# Substitutions in a nanobody against the molybdopterin synthase sulfur carrier subunit

Target, the sulfur carrier subunit from Pseudomonadota: MPTPSTSEKNLAILYFASLAEQAGKDEETIRFNGDNLTELYQTLSAQYGFKLAQTKLAVAINHHITNWQTPLQDGDIVAFIPPVAGG

Starting binder, a 124-residue nanobody: QVQLQESGGGLVQAGGSLRLSCTTSGFTSLMYIISWFRQAPGEEREFVGEILDVGIVLRYADSVKGRFTISRDNAKNTFYLQMNSLKTEDTAVYYCARRDLGRGGGGSRRYDPWGQGTQVTVSS

The site combined hydrophobic target residues on strands (L14, I77, A79, I81) and loops (F16, I65) with two polar stretches, N62 to H64 and the acidic pair D26 and E27. All three binding loops of the nanobody, CDR1 to CDR3, touched it. Numbering runs sequentially along each chain and follows no antibody scheme.

Every structure and outcome here came from a predictive model, and none was measured in the laboratory. Each step made one substitution in the baseline, the best design up to that point.

## 1. S29→T

Binder S29, in CDR1, made a backbone hydrogen bond with target H63. Threonine left the design about as likely to bind, by the model, and was not kept. The bond persisted and binder G107 gained a backbone hydrogen bond with target E27, but the added methyl group apparently mattered little.

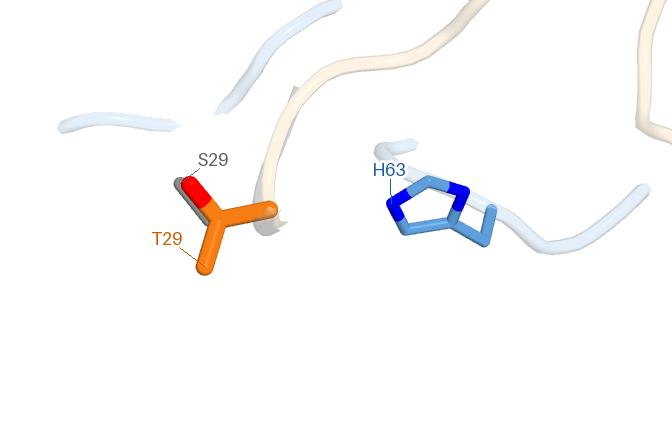
S29→T beside target H63, with the old side chain in gray, the new one in orange and the target in blue. The close-ups each come from a single predicted structure, whose polar contacts are dashed; a bond that most other predictions lack is treated as absent in the text.

## 2. G102→T

In CDR3, binder G102 formed a backbone hydrogen bond with target E27. Threonine was predicted to destabilize the complex greatly, so glycine stayed. The variant could not be placed reliably on the target. A side chain may have lacked room, or disfavored a backbone shape that glycine adopts easily.

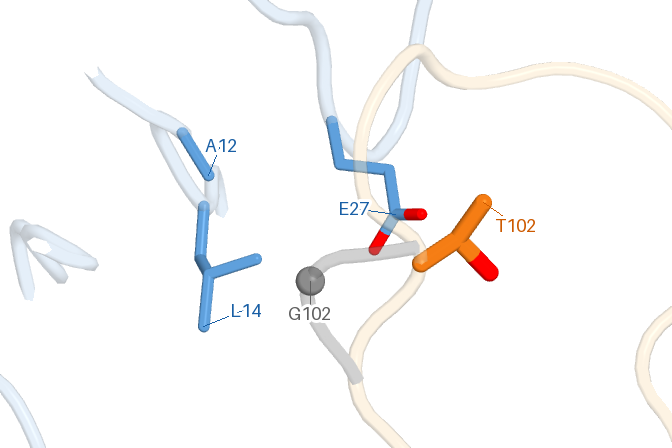
G102→T laid onto the baseline pose, with target A12, L14 and E27.

## 3. D53→E

Binder D53, in CDR2, was hydrogen-bonded to target H63. Glutamate, with the same charge and one more methylene, was superior by the score and entered the baseline. It kept the bond and also rested against H63, although binder L30 lost its backbone bond to that histidine. The extra reach probably allowed a closer fit along the ring.

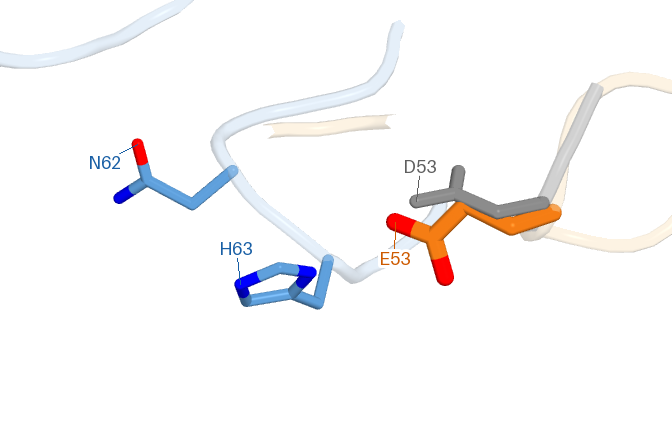
D53→E with target N62 and H63.

## 4. V57→P

Proline replaced binder V57, a CDR2 residue lying against target V84. The score did not meaningfully separate the designs, and valine remained. Proline only grazed V84, suggesting that this contact contributed little, or that a stiffer loop offset its weakening.

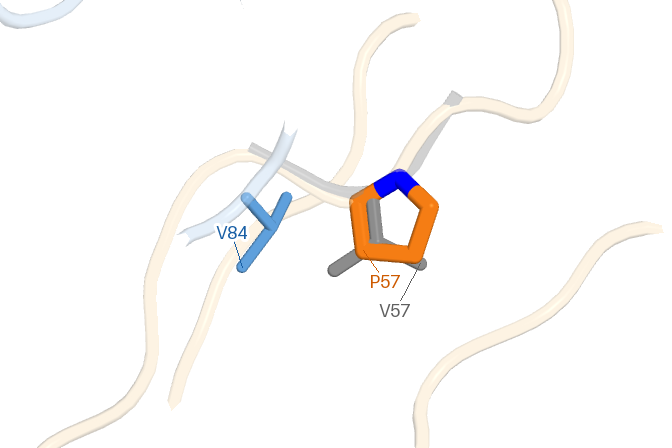
V57→P beside target V84.

## 5. V54→Y

Binder V54, in CDR2, sat among target A60, H63, H64 and I65. With tyrosine there, the nanobody was far less likely to bind, by the model, and the baseline stood. No trustworthy arrangement emerged, so contacts could not explain the result. Plausibly, the large ring and its hydroxyl did not fit a space suited to valine.

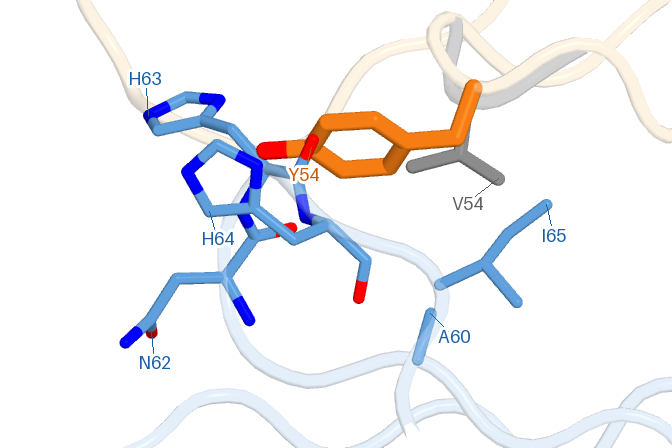
V54→Y laid onto the baseline pose, with target A60 and N62 to I65.

## 6. L58→H

Binder L58, also in CDR2, leaned on target F16. Histidine proved inferior by the score and was dropped. It still met F16, but binder M31 lost contact with target L14 and A79. A polar ring was probably a poorer partner for phenylalanine than leucine, and may have shifted how the nanobody sat.

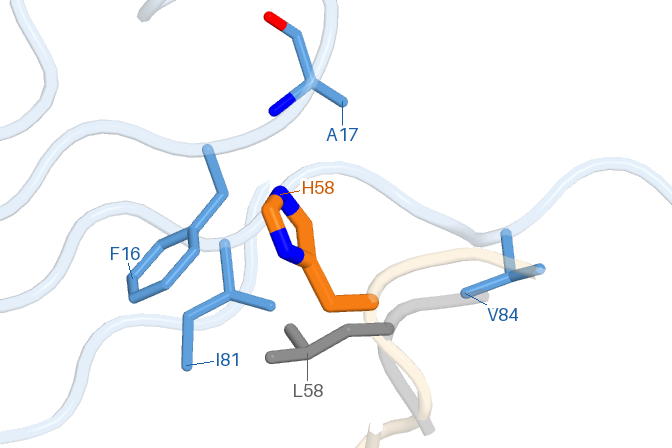
L58→H with target F16, A17, I81 and V84.

## 7. L30→R

In CDR1, binder L30 only brushed target H63 and I77. Arginine was predicted to destabilize the complex and was not retained. It touched H63 lightly, while neighboring binder M31 came away from target L14 and I77. The cost may therefore have arisen next door, with the long, charged side chain disturbing the methionine's hydrophobic packing.

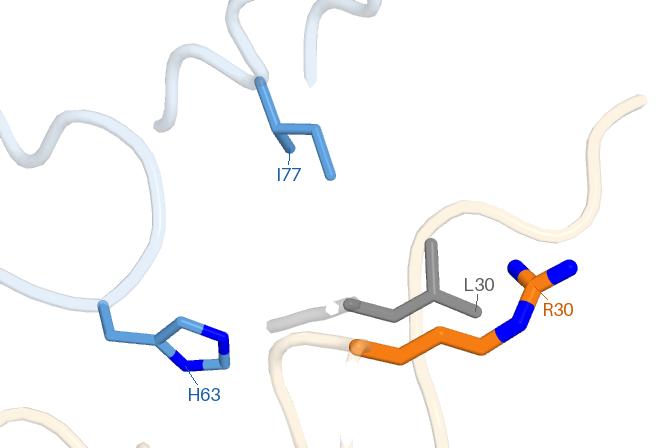
L30→R near target H63 and I77.

## 8. I33→L

Binder I33, in CDR1, had no consistent contact with the target. Exchanging it for leucine left the predicted stability essentially unchanged, and the baseline kept isoleucine. Leucine formed no lasting contact either, so this swap between hydrophobic isomers probably altered little at the interface.

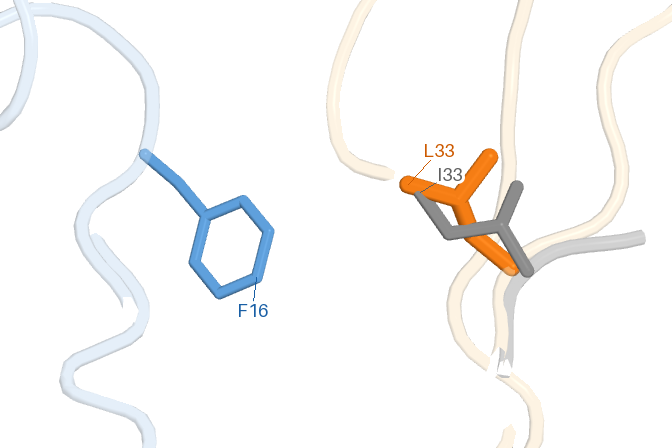
I33→L shown with target F16.

## 9. L101→H

Binder L101, in CDR3, packed against target L14 and F16. By the model, histidine made binding less likely, and leucine stayed. Histidine retained L14 but touched target D26 in place of F16. Binder M31 also lost target N62 and I77, and binder V54 lost target H64. A nonpolar side chain here seemed to help seat the other two loops.

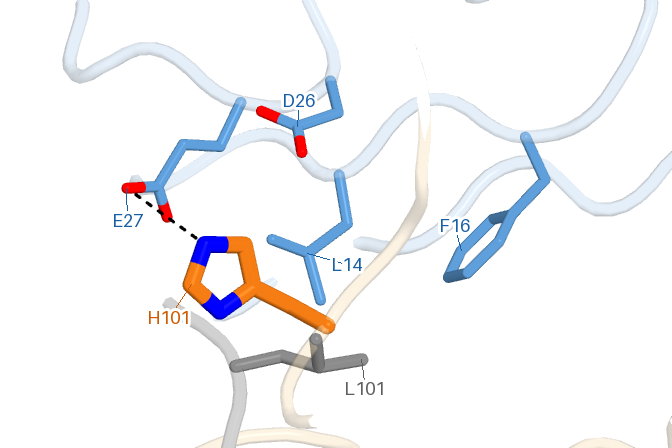
L101→H with target L14, F16, D26 and E27.

## 10. V54→L

Leucine, one carbon larger, replaced binder V54 amid target A60, H63, H64 and I65. The variant was inferior by the score and was set aside. Leucine reached only H63, and three other packing contacts disappeared: binder M31 with target A79, binder E53 with target H63, and binder I56 with target I65. The longer side chain may have propped the surfaces apart.

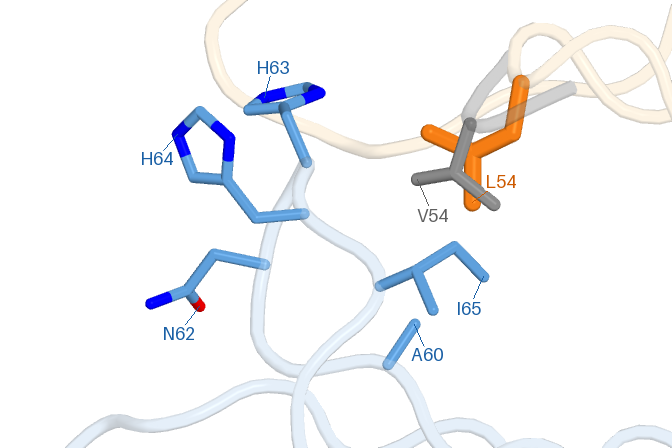
V54→L among target A60 and N62 to I65.

## 11. G102→K

Lysine took the place of binder G102, whose backbone bonded to target E27. The model rated the design much less likely to bind, and it was discarded. Its position on the target was too uncertain to interpret. Since flexible lysine and branched threonine both fared badly, the position probably needed glycine's small size or backbone freedom, whatever attraction the nearby acids offered.

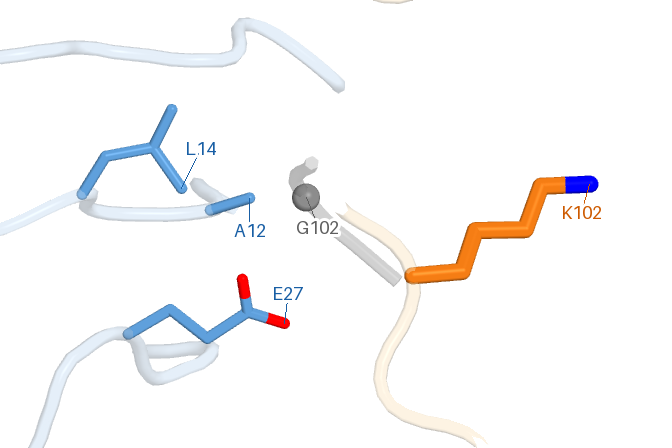
G102→K laid onto the baseline pose, with target A12, L14 and E27.

## 12. I56→W

Binder I56, in CDR2, bridged target I65 and I81. Tryptophan was far inferior by the score, leaving the baseline as it was. It kept I81, reached target A58 and hydrogen-bonded to the backbone of target P82. However, it gave up I65, and binder E53 stopped packing against target H63. The bulky ring likely made its new contacts at the expense of the loop's fit.

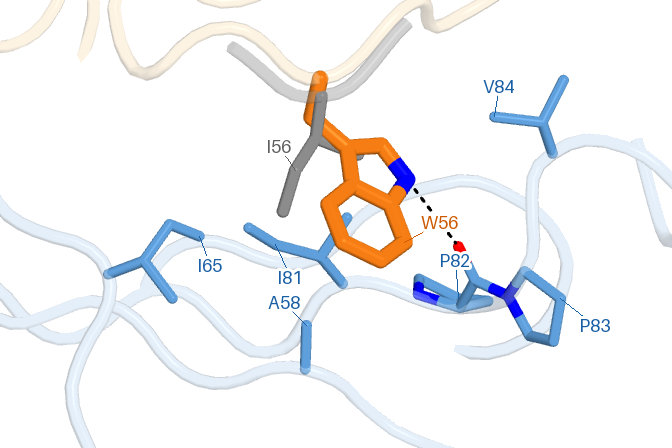
I56→W with target A58, I65 and I81 to V84.

## 13. I56→V

Valine trimmed one carbon from binder I56, which touched target I65 and I81. The change was predicted neither to stabilize nor to destabilize the complex appreciably, and was not carried forward. Valine held I81 but lost I65. That loss alone thus seemed tolerable, pointing to bulk as the likelier problem with tryptophan.

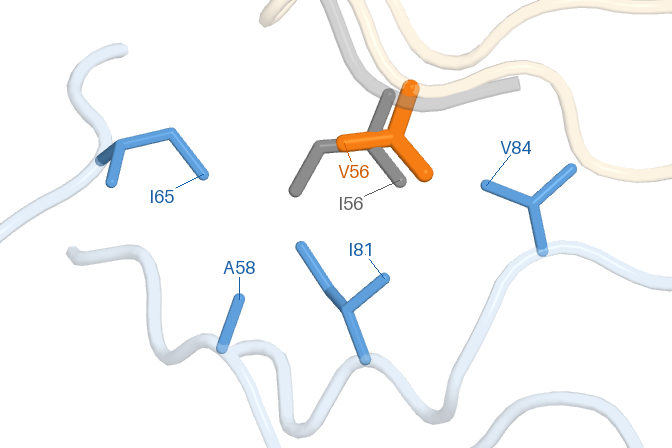
I56→V with target A58, I65, I81 and V84.

## 14. R103→W

Binder R103, in CDR3, engaged target E27 through a backbone hydrogen bond. Tryptophan was predicted to stabilize the complex greatly, and this design became the baseline. In place of that bond, the new residue lay against target N10, L11, A12, T29, G75 and I77. Its broad, rigid ring probably buried a surface, mostly on strands, that arginine had left unused.

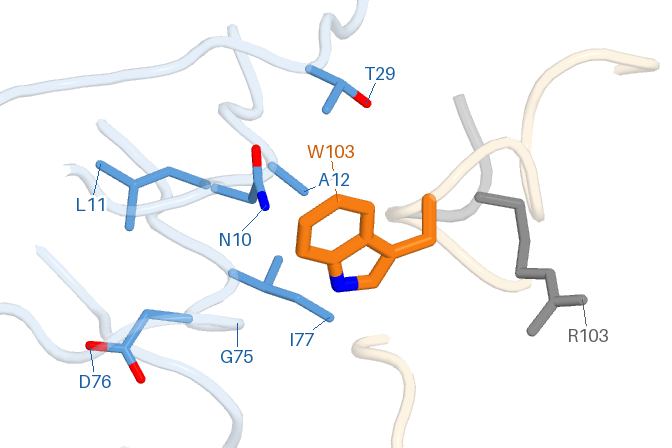
R103→W with target N10 to A12, T29 and G75 to I77.

## 15. V54→F

In the new baseline, binder V54 contacted target H63, H64 and I65. Phenylalanine lowered the modelled likelihood of binding and was not adopted. It kept those partners and added target A60 and I81, so the contacts alone did not explain the outcome. The ring may have crowded the site even as it touched more of it.

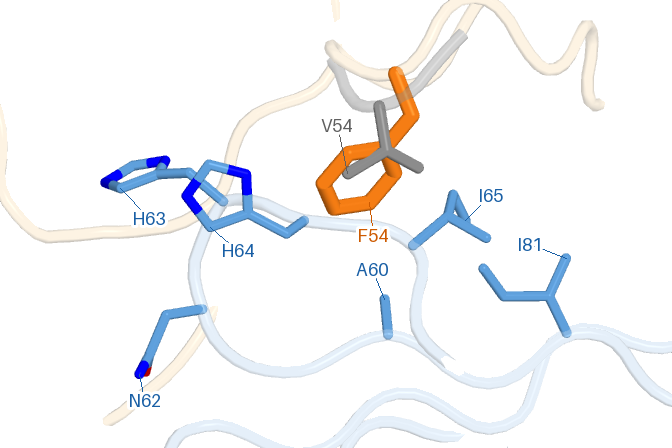
V54→F with target A60, N62 to I65 and I81.

## 16. V54→I

Isoleucine preserved the branching of binder V54 while adding a carbon beside target H63, H64 and I65. By the score it was inferior, and valine remained. Isoleucine lost H64, and binder E53 no longer rested against H63. Even this small enlargement appeared to exceed what the site comfortably held.

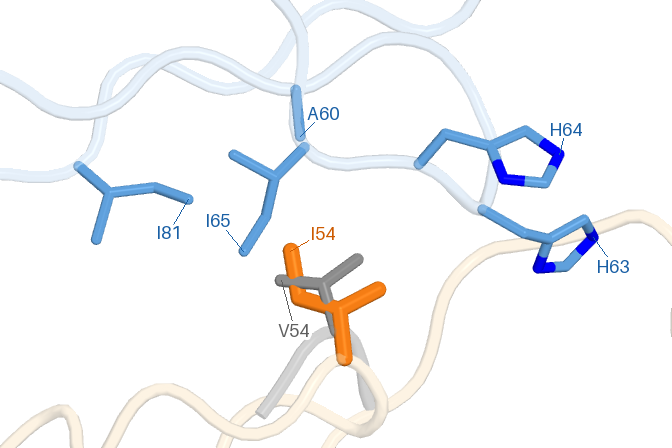
V54→I with target A60, H63 to I65 and I81.

## The resulting design and what the target wants

The best design carried D53→E/R103→W. By the model it was far more likely to bind than the starting nanobody, and its interface was predicted with confidence.

Its sequence: QVQLQESGGGLVQAGGSLRLSCTTSGFTSLMYIISWFRQAPGEEREFVGEILEVGIVLRYADSVKGRFTISRDNAKNTFYLQMNSLKTEDTAVYYCARRDLGWGGGGSRRYDPWGQGTQVTVSS

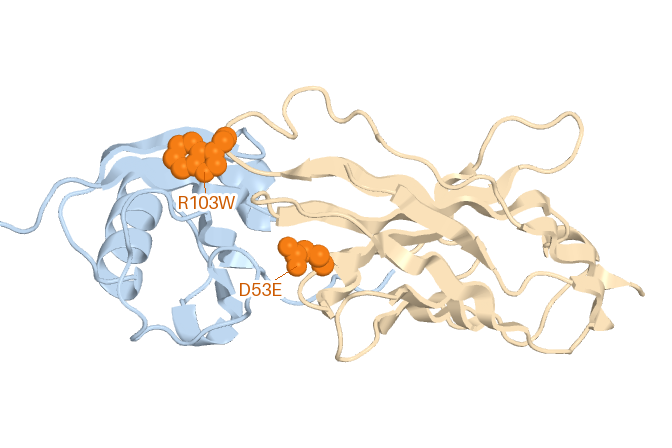
The whole final complex, with the target in pale blue, the binder in pale orange and the D53→E/R103→W side chains as orange spheres.

The predictions favored a hydrophobic center, with binder M31 on target L14, I77 and A79, binder L52, L58 and L101 around target F16, and binder I56 on target I81. Polar contacts accompanied it: binder E53 with target H63, the backbones of binder G102 and G104 with target E27, and a salt bridge from binder R109 to target D26. Binder M31, L52, G104 and R109 were never varied, so their roles were inferred from contacts alone.

Among the binder positions tested, the predictions favored tryptophan at 103, glutamate at 53, glycine at 102, valine at 54, isoleucine or valine at 56, and leucine at 58 and 101. They argued against adding a side chain at 102, enlarging 54, or placing tryptophan at 56, histidine at 58 or 101, or arginine at 30. A large aromatic ring was favored where it could cover unused target surface, and disfavored where a compact hydrophobic residue already fitted.